The target is a bacterial Roadblock/LAMTOR2 domain-containing protein: MTEIQKILAEFTNIEGVHTACLVGRDGFLLDSLARAGIDSEMIGAIASSGFGSAESMGNQLGQGDLRMTMFEFANGPVMFAPVGEEAFLVIVADQETNLGWIRISIKKNSKKIQQVAAL

The starting design is a minibinder of 67 residues: EPKPNVKTEDELEDYFYDRLLESYIRRGLSGKDGWPVIDEAEAALKRRIEASPDPQAVAIAVQKLLA

The site is a largely helical stretch of the target, where G100, W101 and I104 form a nonpolar patch beside the positively charged R103, K107, K108, K111 and K112. Target loops add R67, M68 and N98. The binder meets this surface with two helices and the loop between them. All structures and outcomes here come from computation, and none has been measured. Each candidate makes one substitution in the incumbent, the best design so far.

Problem: K32 lies in the binder's loop. Might the K32W candidate be expected to bind the target more poorly?

Solution: No; predicted binding is similar. The lysine only grazes target M70, whereas tryptophan packs against it, and binder I38 gains contact with target K107. An aromatic ring is a reasonable partner for methionine, yet the added packing brings no clear benefit. The starting design remains the incumbent.

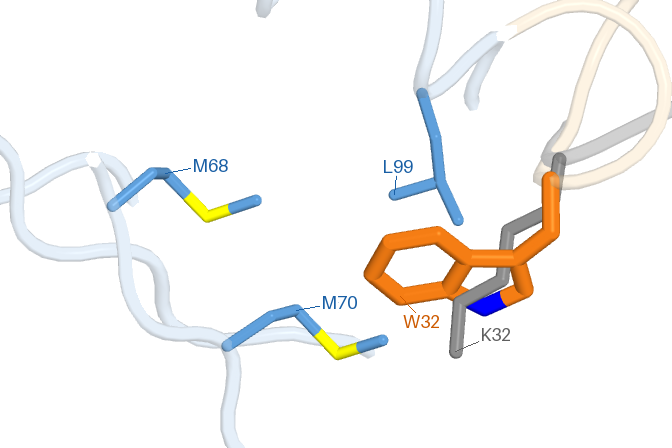
K32W is shown with the old side chain in gray, the new one in orange, and target M68, M70 and L99 in blue. Here and below, any dashes link polar atoms that lie close in one sampled model; the text counts only contacts that most of the models share.

Problem: How does Y24Q, in the binder's first helix, compare with the incumbent?

Solution: It is predicted to underperform and is set aside. Y24 lies against target G100 and I104, and with glutamine the binder cannot be placed reliably. Glycine has no side chain, so it probably leaves a shallow surface that a broad ring covers better than a flexible amide does.

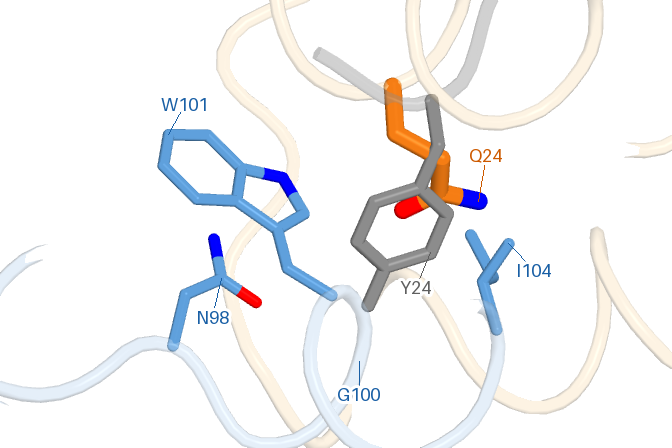
Y24Q is shown beside target N98, G100, W101 and I104.

Problem: What verdict would you give Y17Q, two turns earlier on the same helix?

Solution: Unfavourable; predicted binding goes down. Y17 rests on target K107 and K108, while the glutamine candidate has no dependable bound arrangement. Lysine carries its charge at the end of a hydrocarbon stem, and an aromatic ring plausibly covers those stems better than glutamine can. The tyrosine stays.

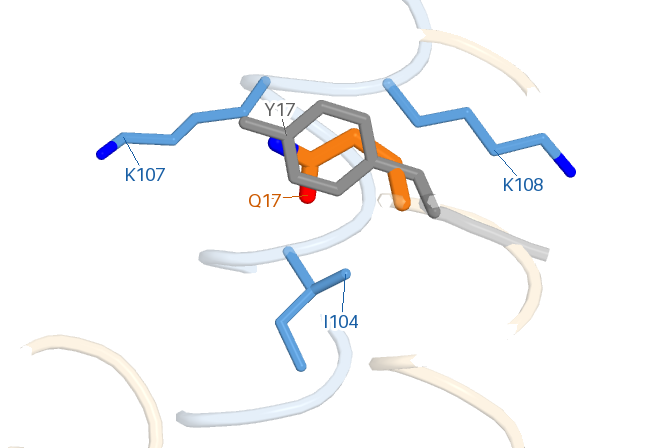
Y17Q is shown with target I104, K107 and K108.

Problem: Suppose the budget covers only candidates that improve binding. Does Y24L, placing leucine in the first helix, qualify?

Solution: It doesn't; binding is expected to fall. In place of tyrosine's packing on target G100 and I104, there is only an uncertain pose. Since both a polar and a nonpolar replacement lose, the position seems to need the ring's shape or reach, and Y24 is retained.

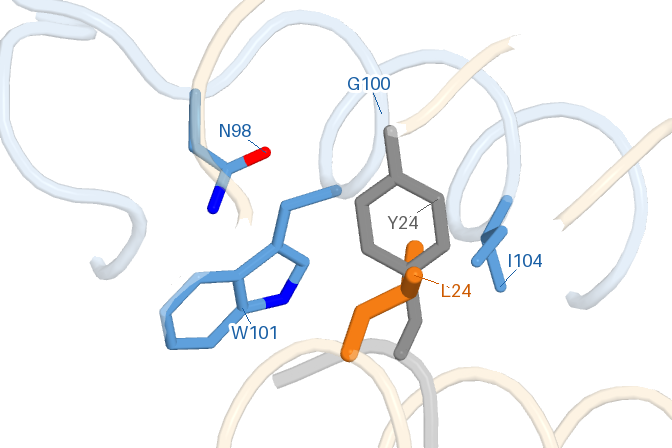
Y24L is shown beside target N98, G100, W101 and I104.

Problem: Might L29S, in the binder's loop, be expected to weaken binding?

Solution: No; it is predicted to bind better, and it becomes the incumbent. L29 makes a backbone hydrogen bond to target N98, whereas serine only brushes that residue. The contacts do not explain the gain, though a small polar side chain may suit the loop in this version of the binder.

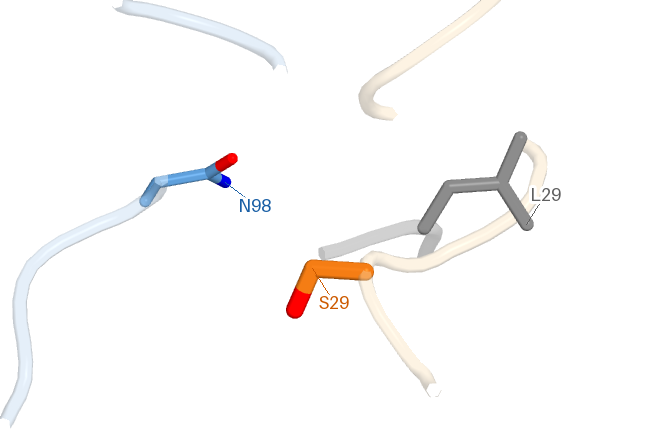
L29S is shown next to target N98.

Problem: How would you rate L20V, in the first helix, against the incumbent?

Solution: It is predicted to fall far short and is dropped. L20 packs against target I104, but valine leaves the binder without a reliable placement. Valine is also nonpolar, but it is shorter and less comfortable in a helix, so it may fail to reach the isoleucine or unsettle the backbone.

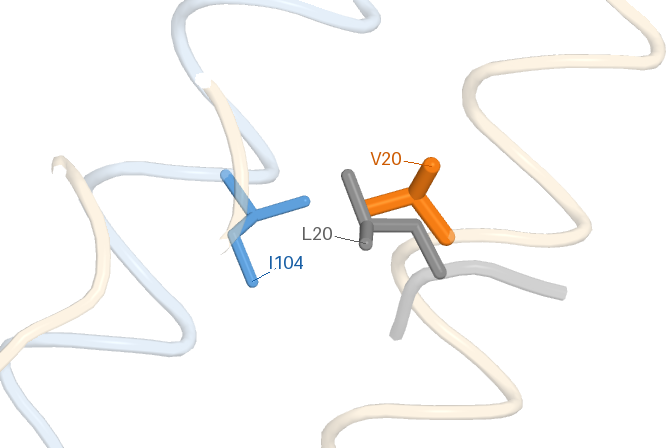
L20V is shown next to target I104.

Problem: What is your verdict on P36A, near the start of the binder's second helix?

Solution: Favourable; predicted binding goes up. Neither proline nor alanine keeps a steady contact with the target, but backbone hydrogen bonds appear from binder S29 to target N98 and from binder G31 to target R103. Proline restricts backbone geometry, so removing it may let the nearby loop settle against the target. The incumbent now carries L29S and P36A.

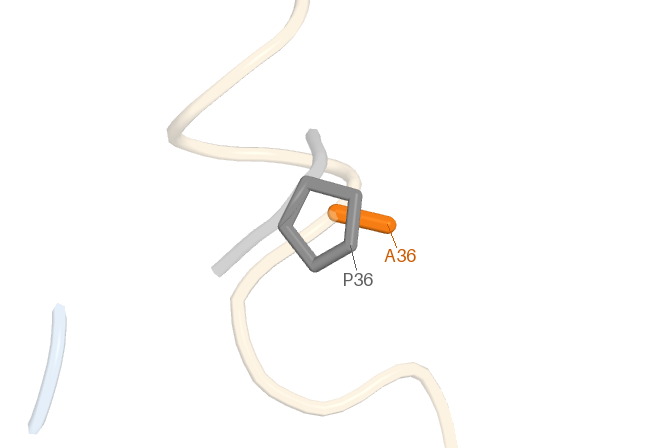
P36A is shown with no target residue close enough to be drawn.

Problem: If only improvements can be funded, does the loop substitution S30Q qualify?

Solution: It doesn't; computed binding goes down. S30 lightly touches target N98, L99 and G100. Glutamine holds no lasting contact, and the neighbouring S29 loses its backbone hydrogen bond to target N98. A small side chain probably lets this part of the loop approach more closely, and the serine is kept.

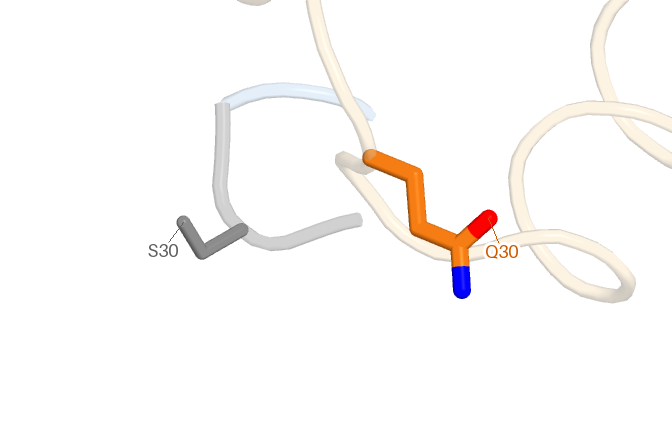
S30Q is shown with the old binder laid onto the new pose and no target residue near enough to draw.

Problem: Would you expect poorer binding from D18L, in the first helix?

Solution: Yes, far poorer binding is expected. D18 forms a salt bridge with target K108, and the leucine candidate yields no trustworthy pose. The likely cost is that a lysine loses its negative partner and faces a nonpolar side chain instead. The incumbent stands.

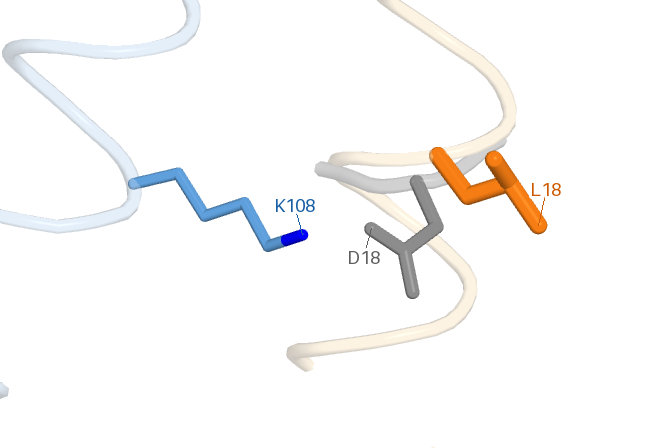
D18L is shown next to target K108.

Problem: How does D39K, a charge reversal in the second helix, measure up to the incumbent?

Solution: It is predicted to underperform by a wide margin. D39, paired with target R103 in the starting design, forms a salt bridge with target R67 in the incumbent. Lysine finds no steady partner and is probably repelled by these arginines. Binder D10 and D14 also lose their bridges to target K111 and K112, and binder S29 its hydrogen bond to target N98. New contacts from binder Y24 to target N98 and W101 do not compensate, so D39 stays.

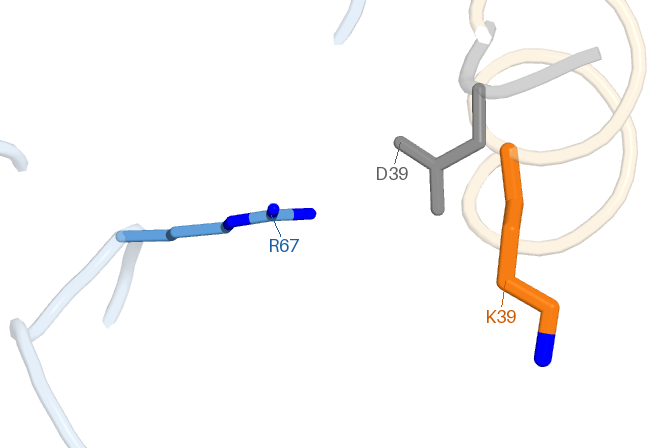
D39K is shown next to target R67.

Problem: What verdict would you give S29L, which returns leucine to the binder's loop?

Solution: Strongly favourable; predicted binding rises greatly. Both residues make the backbone hydrogen bond to target N98, but with leucine the backbone of binder S30 also bonds to that of target L99. Serine is preferred when the binder has P36, and leucine when it has A36, which suggests that the two positions jointly shape the loop. The new incumbent keeps P36A with L29 restored.

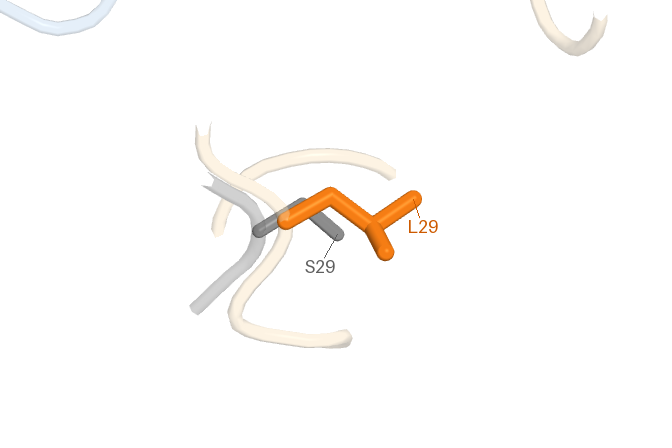
S29L is shown with no target residue close enough to be drawn.

Problem: On a budget reserved for better binders, does W35Y, in the second helix, earn a place?

Solution: It doesn't; modelled binding declines. W35 lies against target R67, R103 and K107, while tyrosine sits on target L99, G100 and R103. Binder L21 and Y24 gain contacts, but the loop's backbone hydrogen bonds to target L99 and R103 disappear, as does the bridge from binder D14 to target K112. Tryptophan's larger ring may be better at spanning the positive side chains while holding the loop in place.

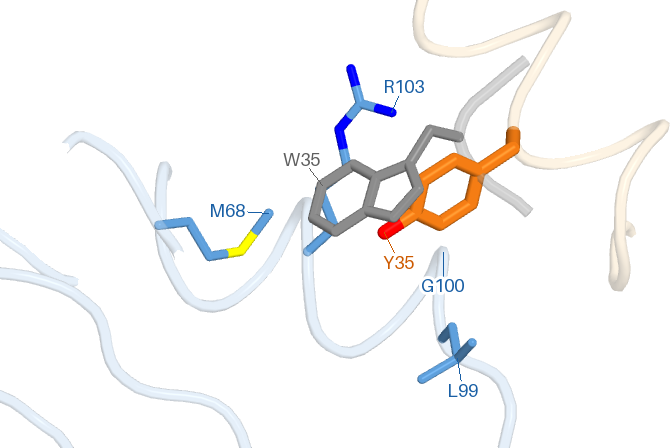
W35Y is shown with target M68, L99, G100 and R103, the old binder laid onto the new pose.

Problem: Might G34D, at the end of the binder's loop, be expected to bind more poorly?

Solution: Yes, much poorer binding is expected. Glycine only skims target R103. Aspartate forms a salt bridge with it, packs against target G100 and hydrogen bonds to that residue's backbone, yet binder S30 loses its backbone bond to target L99. Glycine may permit a turn or a close fit that aspartate disturbs, at a cost greater than the new contacts repay. G34 is retained.

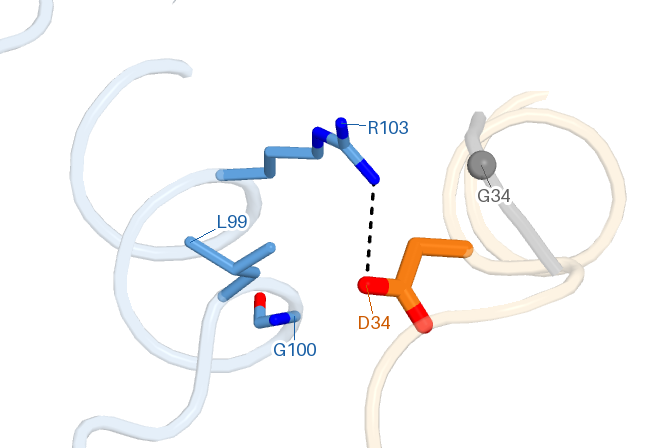
G34D is shown beside target L99, G100 and R103.

Problem: How does Y17E, adding an acid to the first helix, compare with the incumbent?

Solution: It is predicted to do far worse and is discarded. Tyrosine's packing on target K107 and K108 gives way to an uncertain placement. Although glutamate complements the charge of lysine, it loses here, as glutamine does. Together they suggest that this position needs a broad packing surface more than a polar partner for the lysines.

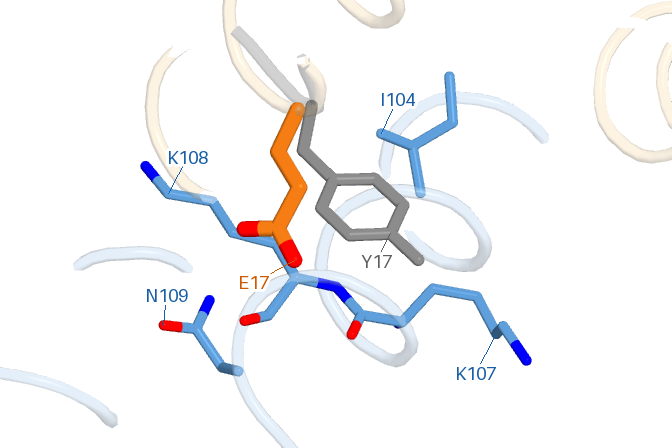
Y17E is shown with target I104, K107, K108 and N109, the candidate laid onto the earlier design's pose.

Problem: What verdict does W35S, in the second helix, deserve?

Solution: Strongly unfavourable; predicted binding drops sharply. Where tryptophan covers target R67, R103 and K107, serine scarcely reaches R103. Binder L29, S30 and G31 all lose their backbone hydrogen bonds to the target, and extra packing by binder E13 and E42 on target K111 and K107 does not make up the loss. W35, which stays, appears to support the loop as well as touch the target.

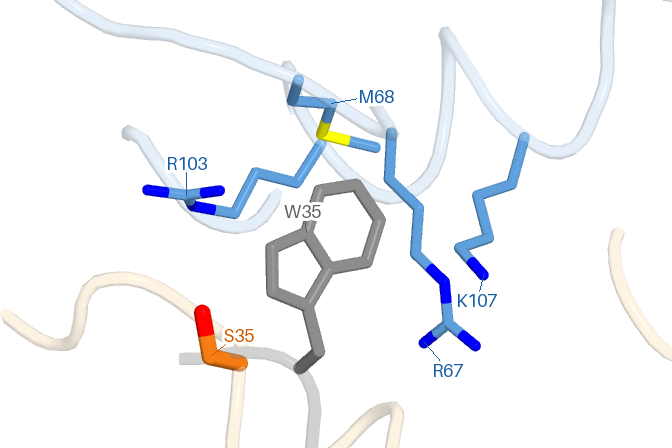
W35S is shown beside target R67, M68, R103 and K107.

Problem: With funds only for improvements, does W35I qualify at that same position?

Solution: It doesn't; predicted binding is about flat. Isoleucine trades tryptophan's packing for glancing contact with target L99, G100 and R103, and the binder shifts. Binder L21 gains packing on target K108, and binder Y24 packs and hydrogen bonds with target N98. The salt bridges of binder D14 and D18 are lost, along with the S30 backbone bond. The shifted pose may compensate, but tyrosine makes similar gains and still loses, so neither contacts nor size fully explain the tie. The incumbent keeps W35.

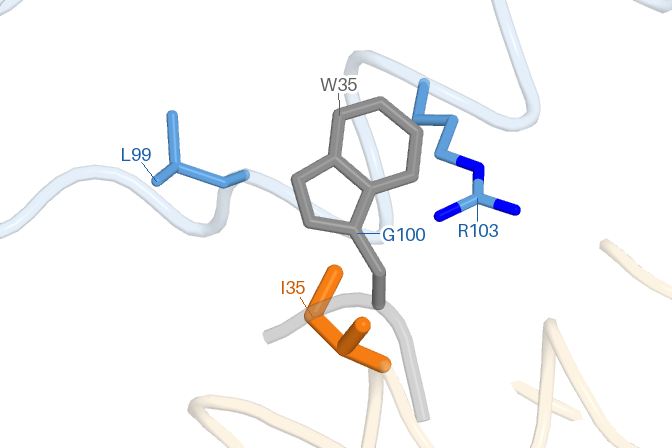
W35I is shown with target L99, G100 and R103, the old binder laid onto the new pose.

Problem: Should L21V, in the first helix, be expected to weaken binding?

Solution: No; computed binding is similar, and the incumbent is unchanged. Valine packs on target W101 and I104 as leucine does, and binder Y17 adds contact with I104. The same substitution is very costly at binder position 20, so tolerance for a shorter side chain seems to depend on exactly where it points.

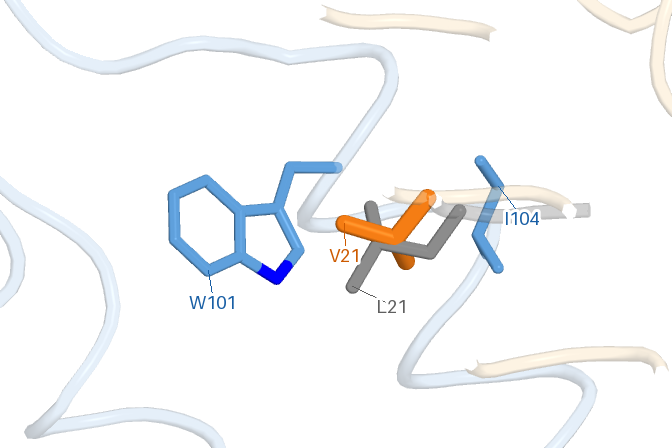
L21V is shown beside target W101 and I104.

Problem: How does D10Q, near the start of the first helix, fare against the incumbent?

Solution: It is predicted to roughly match it and is not carried forward. D10 forms a salt bridge with target K111, whereas glutamine only grazes target K112. Binder E13 also pairs with K111, which may make this bridge at the edge of the interface dispensable.

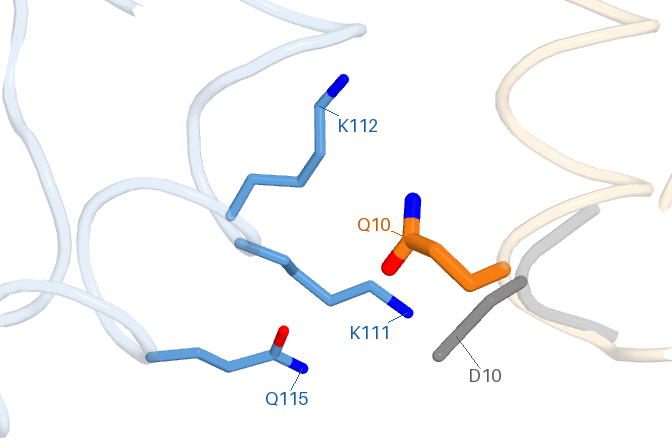
D10Q is shown with target K111, K112 and Q115.

The best design overall differs from the start only by P36A and is predicted to bind far better: EPKPNVKTEDELEDYFYDRLLESYIRRGLSGKDGWAVIDEAEAALKRRIEASPDPQAVAIAVQKLLA

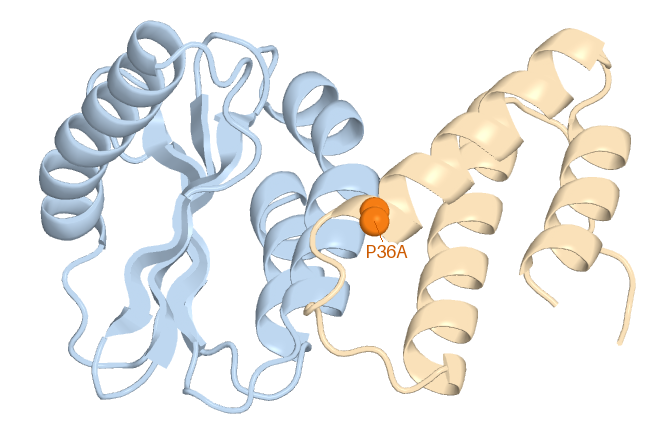
The final complex is shown with the target in pale blue, the binder in pale orange and the side chain changed by P36A as orange spheres.

For this target, the predictions favour a nonpolar core bordered by acids. On the binder's first helix, L20, L21, Y24 and I25 cover the patch formed by target G100, W101 and I104, while Y17 lies on target K107 and K108. Tyrosine is preferred to every replacement tried at 17 and 24. Position 20 favours leucine over valine, whereas 21 accepts either. Among the acids, binder D18 facing target K108 and binder D39 facing target R67 are worth keeping, while D10 can give up its charge.

The predictions also favour a binder loop that makes backbone hydrogen bonds to target N98, L99 and R103. The best combination has alanine in place of proline at 36, leucine at 29, a small serine at 30 and glycine at 34. At 35, tryptophan suits the target's positive side chains, and of the alternatives tried only isoleucine matches it, in a shifted pose. The substitutions to avoid are those that trade the packing tyrosines for polar side chains, put a nonpolar residue at 18 or a positive one at 39, shrink 35 to serine, or enlarge the small loop residues, even when that adds contacts.